The binder covered a largely hydrophobic surface of β-strands on the C2 domain of human phospholipase C gamma-2 (1-phosphatidylinositol 4,5-bisphosphate phosphodiesterase gamma-2). Every structure and outcome here was computed, and none was measured in a laboratory.

Target sequence: LQPESMRTEKYDPMPPESQRKILMTLTVKVLGARHLPKLGRSIACPFVEVEICGAEYDNNKFKTTVVNDNGLSPIWAPTQEKVTFEIYDPNLAFLRFVVYEEDMFSDPNFLAHATYPIKAVKSGFRSVPLKN

Starting minibinder, 89 residues: ESELERLIREVASDVDPDELEDIVEGLLDIGEFISRSKSDVVIALGSLTDSNGNVRNMLIAISSRQVVIFSSKLLSEEGLERIARFMLQ

Computed backbone of the complex, before any changes:
Amino acid sequence: LQPESMRTEKYDPMPPESQRKILMTLTVKVLGARHLPKLGRSIACPFVEVEICGAEYDNNKFKTTVVNDNGLSPIWAPTQEKVTFEIYDPNLAFLRFVVYEEDMFSDPNFLAHATYPIKAVKSGFRSVPLKN
Amino acid sequence: ESELERLIREVASDVDPDELEDIVEGLLDIGEFISRSKSDVVIALGSLTDSNGNVRNMLIAISSRQVVIFSSKLLSEEGLERIARFMLQ
Repeated sequence: LQPESMRTEKYDPMPPESQRKILMTLTVKVLGARHLPKLGRSIACPFVEVEICGAEYDNNKFKTTVVNDNGLSPIWAPTQEKVTFEIYDPNLAFLRFVVYEEDMFSDPNFLAHATYPIKAVKSGFRSVPLKN
Repeated sequence: ESELERLIREVASDVDPDELEDIVEGLLDIGEFISRSKSDVVIALGSLTDSNGNVRNMLIAISSRQVVIFSSKLLSEEGLERIARFMLQ
């Protein structure tokens, strides 16, 4: 039986929102892209935005950058493209990928996105169609 | 037996036989998705850890048409990275 004063003492006003416990941690590391040969008609320099969508305090995003090394296909530096998201309310959280295409003359083109509930991650294979 | 399948079985050599074939099938499906894609495919690794320290590692392939995810509690991030880098070649 817990004394009532001990439970009251643990109600310290010091950590209001900080009383929330991190329930999941997601780390994402973009390794690179398998590029198709281009015949001069397609300009593709894709980059990916990785985002957690959910409770306001869980919202966060990271955008990969692409390094073009003098005539080679774009290469992501794996150690520089790693992100960690700390998630306080995984029941409301979604993992979102957004694919863009860089354009030399305008803003990046949005290509597609996919959203996947964090709590639905289970062992096995999943395919999620992208929405335009 | 393809070279990719041999690598998967090597990476998963300590997985129980009851679960191994599902892992092999799932990773071969990602390999097939990448091989058949008409657009570029971005490949990423994910690691999801719950508050008890349980870890699910993920291999993620993203094209302009779909995202394909394989996740497992039975494969290490390092093992999945080996497989993913083979797929990028």

The binder's first strand paired with the target backbone between Thr25 and Arg34, and its third strand paired between Gly124 and Val128. Its second strand lay against target Phe97 and Val121, while two helices reached target Leu31, Arg34 and Phe125.

## Trial 1: Positions 68 and 71

According to the prediction, the variant with Val68 to Thr and Ser71 to Ala bound no differently from the start, which was retained. On the third strand, threonine, shaped much like valine, still touched target Phe125. Alanine lacked the hydroxyl that had bonded to target Lys122, but preserved the backbone pairing with target Gly124.

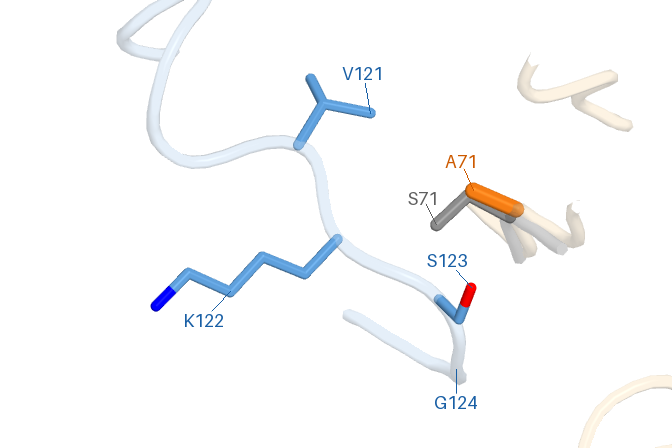
Ser71 to Ala beside target Lys122 and Gly124, with the old side chain gray, the new one orange and target residues blue. Here and below, any dashes link polar atoms that lie close in one sampled model; a bond that most other predictions lack is treated as absent in the text.

## Trial 2: Positions 43 and 45

The variant with Ile43 to Pro and Leu45 to Val was no different from the start in predicted binding and was set aside. Proline has no amide hydrogen to donate, and this first-strand position lost its backbone bond to target Gly32 while keeping one to Leu31. Val45 reproduced leucine's contacts with target Lys29 and Leu31.

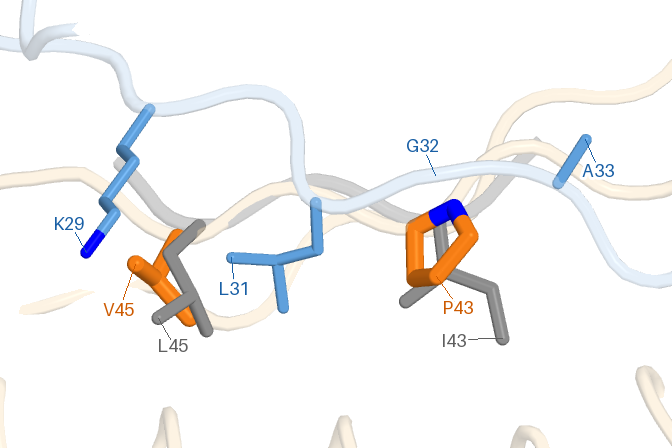
Ile43 to Pro and Leu45 to Val beside target Lys29, Leu31 and Gly32.

## Trial 3: Positions 48 and 67

With Leu48 to Thr and Val67 to Met, predicted binding stayed about the same, and neither was kept. The smaller Thr48, on the first strand, held target Met24 and Leu26 but lost Ile118 and Val121. On the third strand, Met67 exchanged packing against target Leu130 for Phe97 and Val128. A loss and a gain may have cancelled.

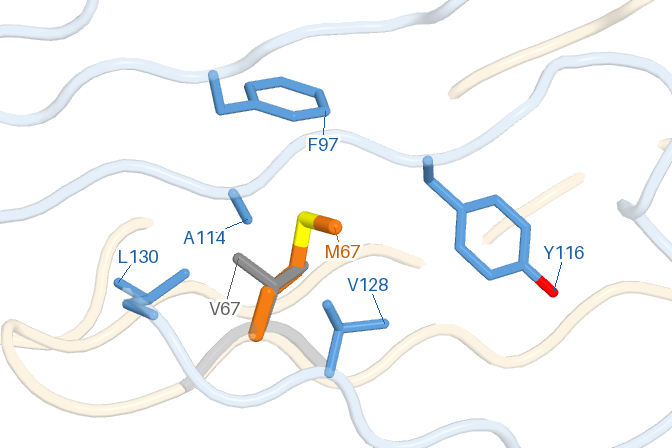
Val67 to Met among target Phe97, Ala114, Val128 and Leu130.

## Trial 4: Positions 29 and 71

According to the prediction, the variant with Asp29 to Arg and Ser71 to Ala bound slightly better than the start, becoming the best design so far. Arg29, in the second helix, lay against target Phe125 as aspartate had, and binder Phe70 joined it there. Ala71 again gave up the bond to target Lys122. Arginine may suit an aromatic neighbour better than a carboxylate does, although it was not tested alone.

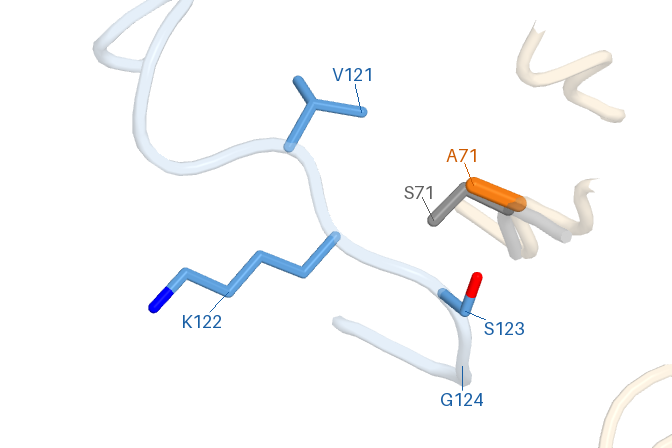
Ser71 to Ala beside target Val121 through Gly124.

## Trial 5: Positions 46 and 62

The variant with Gly46 to Asn and Ile62 to Met was predicted to be a far weaker binder than the best design so far and was dropped. Gly46, on the first strand, had grazed target Thr27 and Val28, while Ile62, on the second, had rested on target Phe97. The variant could not be placed reliably, so its contacts could not explain the loss.

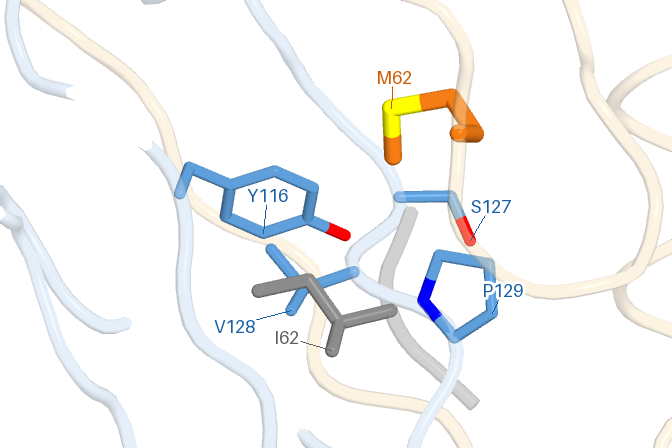
Ile62 to Met near target Tyr116 and Val128, with the old binder laid onto the new pose.

## Trial 6: Positions 60 and 70

With Ile60 to Tyr and Phe70 to Lys, modelled binding was essentially unchanged, and neither was adopted. Tyr60 maintained the second strand's contact with target Phe97, suggesting room for a ring. Lys70, on the third strand, stayed against target Gly124 but lost Phe125, so that aromatic pairing seemed dispensable here.

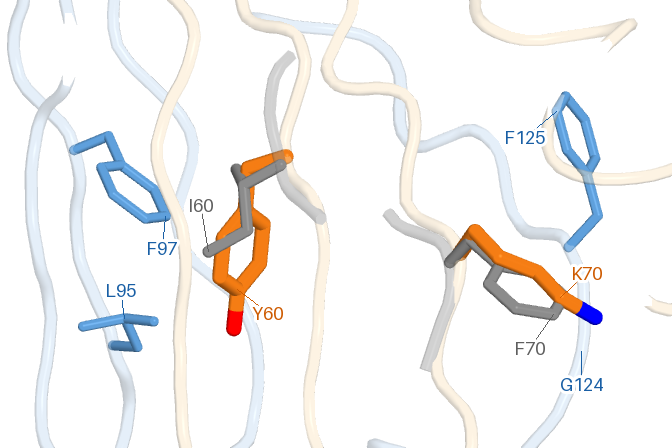
Ile60 to Tyr and Phe70 to Lys with target Phe97, Gly124 and Phe125.

## Trial 7: Positions 62 and 88

In the prediction, the variant with Ile62 to Leu and Leu88 to Gln bound much like the best design so far, which stood. Leu62 reached target Ala114 as well as Phe97. In the third helix, the polar Gln88 left the target's Leu31 to Ala33 patch for Trp76, possibly an even trade.

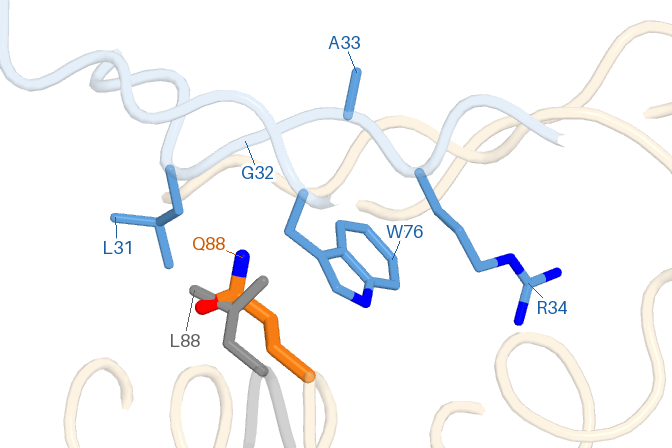
Leu88 to Gln with target Leu31 through Arg34 and Trp76.

## Trial 8: Positions 63 and 65

The variant with Ser63 to Val and Arg65 to Phe was predicted to be a weaker binder and was discarded. On the second strand, serine had only brushed target Leu130, whereas valine met Phe97 and Ala112 through Ala114. However, loop residue 65 lost its backbone bond to target Leu130, and binder contacts with target Val121 and Phe125 were lost elsewhere. Those losses may have outweighed the added hydrophobic packing.

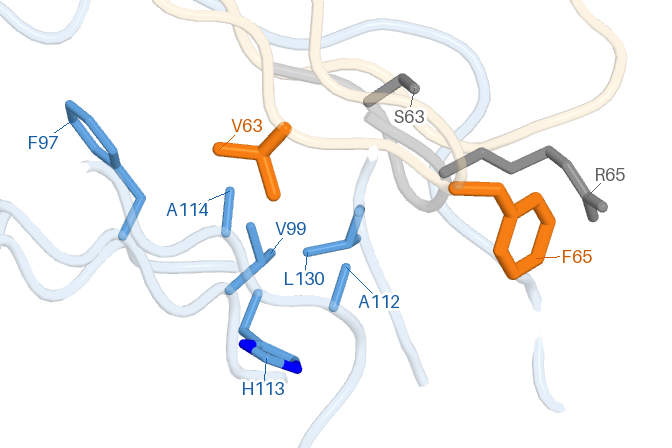
Ser63 to Val and Arg65 to Phe with target Phe97, Ala114 and Leu130.

## Trial 9: Positions 45 and 65

For Leu45 to Val with Arg65 to Ser, computed binding held steady, and neither was carried forward. Val45 stayed paired with target Lys29 and touched both it and Leu31. Ser65 preserved the backbone bond to target Leu130, which evidently did not require arginine's long, charged side chain.

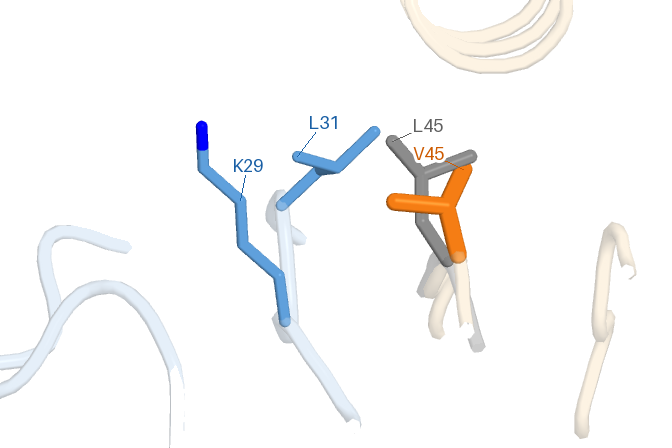
Leu45 to Val beside target Lys29 and Leu31.

## Trial 10: Positions 34 and 45

According to the prediction, the variant with Ile34 to Val and Leu45 to Val bound no differently and was set aside. Val34, in the second helix, still leaned on target Arg34 and added a backbone hydrogen bond to it. Val45 lost target Leu31 this time but remained paired with Lys29, suggesting that its backbone mattered more than its reach.

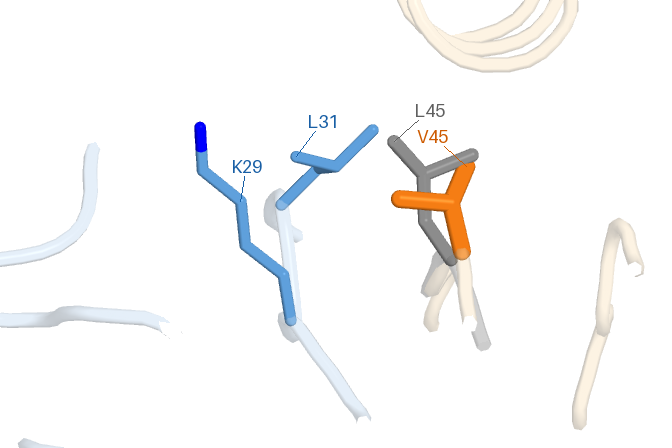
Leu45 to Val with target Lys29 and Leu31.

## Trial 11: Positions 45 and 66

The variant with Leu45 to Met and Gln66 to Ile was no different in predicted binding and was not kept. Flexible, hydrophobic methionine made leucine's contacts with target Lys29 and Leu31. On the third strand, Ile66 replaced a hydrogen bond to target Ser127 with simple packing, at no apparent cost.

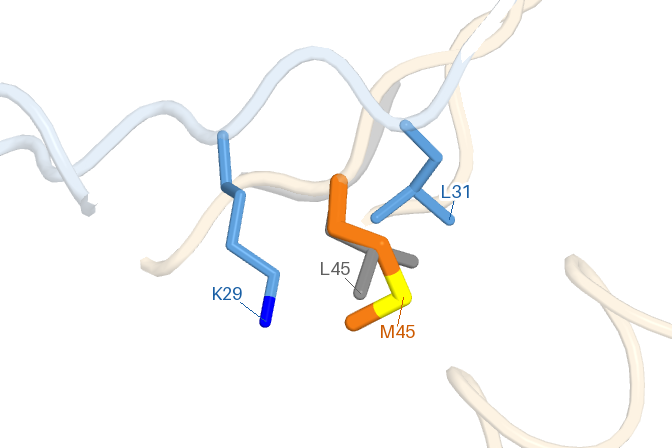
Leu45 to Met beside target Lys29 and Leu31.

## Trial 12: Positions 66 and 87

With Gln66 to Arg and Met87 to Leu, expected binding remained about level, and the best design so far stood. Arginine, also a hydrogen-bond donor, retained the link to target Ser127. In the third helix, Met87 had scarcely reached target Arg34, while Leu87 bonded to it through the backbone. Elsewhere, binder Glu77 lost its salt bridge to target Lys82.

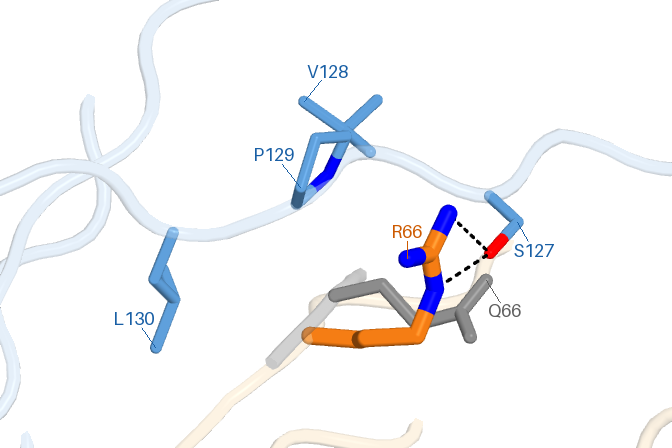
Gln66 to Arg beside target Ser127 through Leu130.

## Trial 13: Positions 46 and 64

According to the prediction, the variant with Gly46 to Thr and Ser64 to Trp bound far worse and was dropped. Gly46 had made only slight contact, as had loop residue Ser64 near target Ala112 and Leu130. A bulky indole might have crowded that loop, but no dependable arrangement emerged, and this trial could not separate the substitutions.

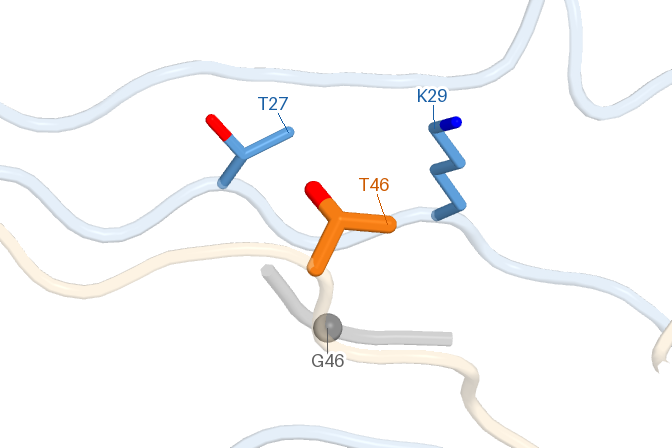
Gly46 to Thr near target Thr27 and Lys29, with the old binder laid onto the new pose.

## Trial 14: Positions 64 and 67

The variant with Ser64 to Leu and Val67 to Trp was predicted to be a far weaker binder and was discarded. Val67 had sat among target Phe97, Ala114 and Leu130 while pairing with Val128; the new placement was too uncertain to interpret. Tryptophan may have overfilled that space, although enlarging residue 64 was a feature shared with the previous trial.

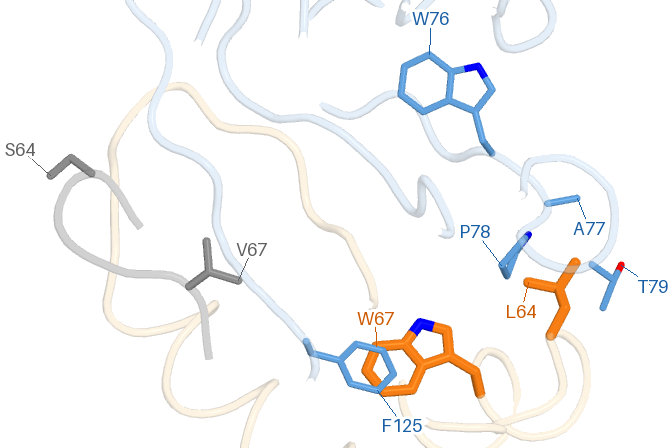
Ser64 to Leu and Val67 to Trp near target Trp76 through Thr79 and Phe125, with the old binder laid onto the new pose.

## Trial 15: Positions 43 and 69

For Ile43 to Trp with Ile69 to Asn, predicted binding deteriorated sharply, and neither was kept. Ile43 had paired with target Leu31 and Gly32, and Ile69 with target Arg126. Replacing a strand-favouring isoleucine on each side may have disturbed both pairings, but there was no trustworthy complex in which to check.

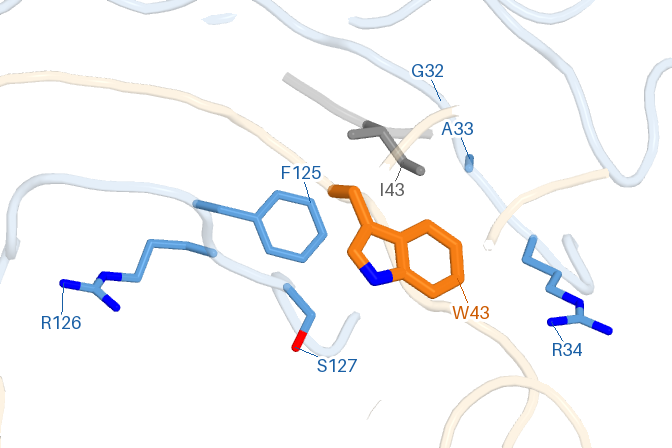
Ile43 to Trp with target Gly32 through Arg34 and Phe125 through Ser127.

## Trial 16: Positions 46 and 49

In the prediction, the variant with Gly46 to Thr and Thr49 to Gln bound about as well as the best design so far, which was retained. Thr46 gained contact with target Leu26, and Gln49 kept the first strand's backbone bond to target Thr25. Position 46 could therefore accept a side chain, making Trp64 the likelier cause of the loss in trial 13.

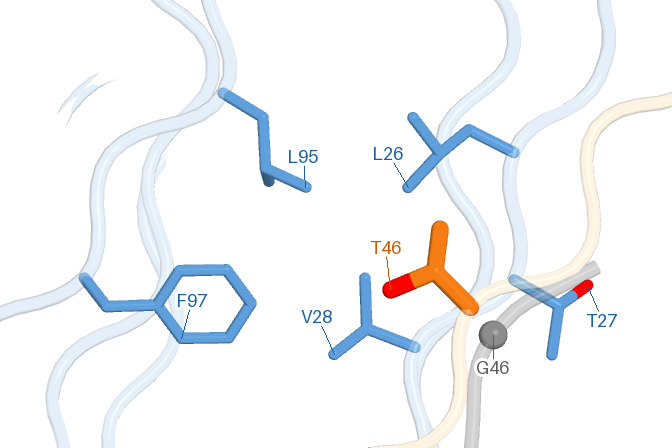
Gly46 to Thr with target Leu26, Val28 and Phe97.

## Trial 17: Positions 40 and 43

The variant with Asp40 to Met and Ile43 to Val was predicted to be a slightly stronger binder and became the best design so far. Loop residue Asp40 had touched target His35, bonded to the Leu36 backbone and formed a salt bridge with Lys38. Methionine instead settled against target Leu36, Pro37, Val99 and Leu111, while Val43 preserved the strand pairing. Covering nonpolar surface may have repaid the lost polar contacts, though either substitution could have contributed.

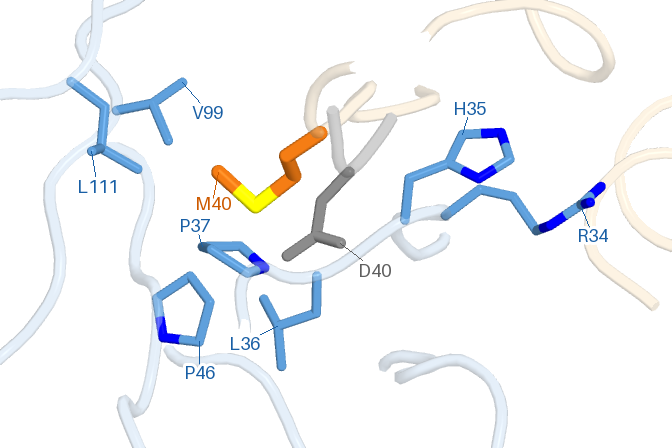
Asp40 to Met among target His35, Leu36, Pro37, Val99 and Leu111.

## Trial 18: Positions 30 and 34

With Ile30 to Val and Ile34 to Val, modelled binding hardly moved, and neither was adopted. Each removed one carbon from the second helix. Val30 still reached target Phe125, while Val34 lost its packing against target Arg34 but kept a backbone bond to His35. The extra bulk appeared to matter little.

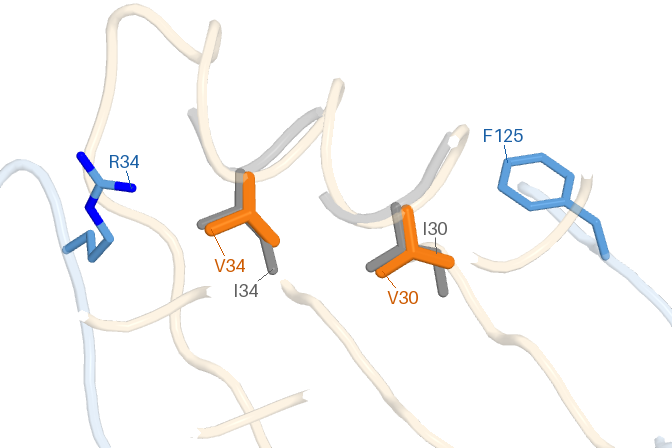
Ile30 to Val and Ile34 to Val with target Arg34 and Phe125.

## Trial 19: Positions 62 and 67

According to the prediction, the variant with Ile62 to Leu and Val67 to Leu bound better than the best design so far, and both were kept. Leu62 remained on target Phe97. Leu67 traded packing against target Val128 for Tyr116, retaining Ala114, Leu130 and the backbone bond to Val128. Leu62 had brought no evident gain in trial 7, so a better fit at 67 seemed the likelier explanation, though neither substitution was isolated.

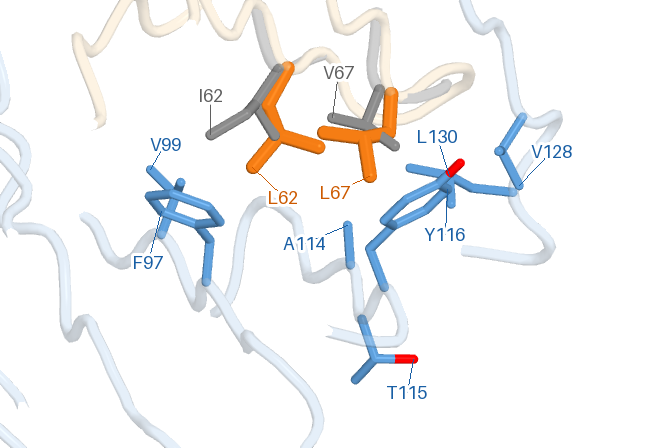
Ile62 to Leu and Val67 to Leu among target Phe97, Ala114, Tyr116 and Leu130.

## The design and its target

The trial 19 variant was the best overall and was predicted to bind far better than the start. It carried Asp29 to Arg, Asp40 to Met, Ile43 to Val, Ile62 to Leu, Val67 to Leu and Ser71 to Ala.

Final sequence: ESELERLIREVASDVDPDELEDIVEGLLRIGEFISRSKSMVVVALGSLTDSNGNVRNMLIALSSRQLVIFASKLLSEEGLERIARFMLQ

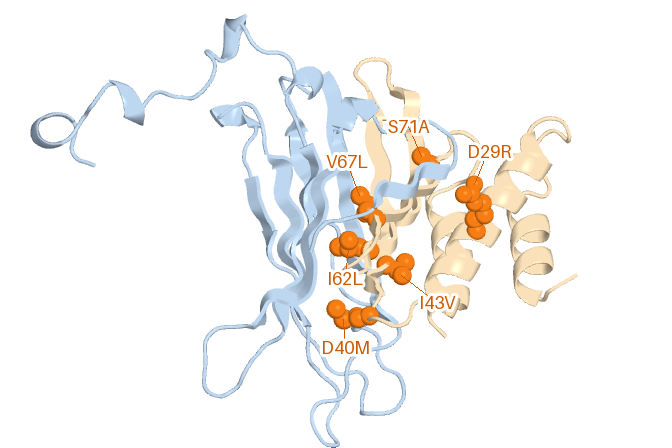
The whole final complex, with the target pale blue, the binder pale orange and side chains that differ from the start as orange spheres.

The predictions favoured a binder that paired with the target backbone along two edges: binder residues 41 to 51 against target Leu23 to Arg34, and binder residues 65 to 71 against target Gly124 to Leu130. Between them, they favoured medium-sized hydrophobic side chains. Binder Met40 lay by target Leu36, Leu48 by target Met24 and Ile118, Ile60 and Leu62 on target Phe97, and Leu67 among target Ala114, Tyr116 and Leu130. Binder Arg29, Ile30, Val68 and Phe70 covered target Phe125, a more forgiving patch. Position 45 accepted several hydrophobic residues, and position 66 took polar or nonpolar ones.

Since substitutions came in pairs, the warnings applied to combinations. The predictions disfavoured those containing a large hydrophobic residue at 64, tryptophan at 43 or 67, asparagine at 69, or Asn46 with Met62. They also disfavoured Val63 with Phe65, where extra packing came with a lost backbone bond. What they favoured most was a modest adjustment of hydrophobic shape that left both paired edges intact.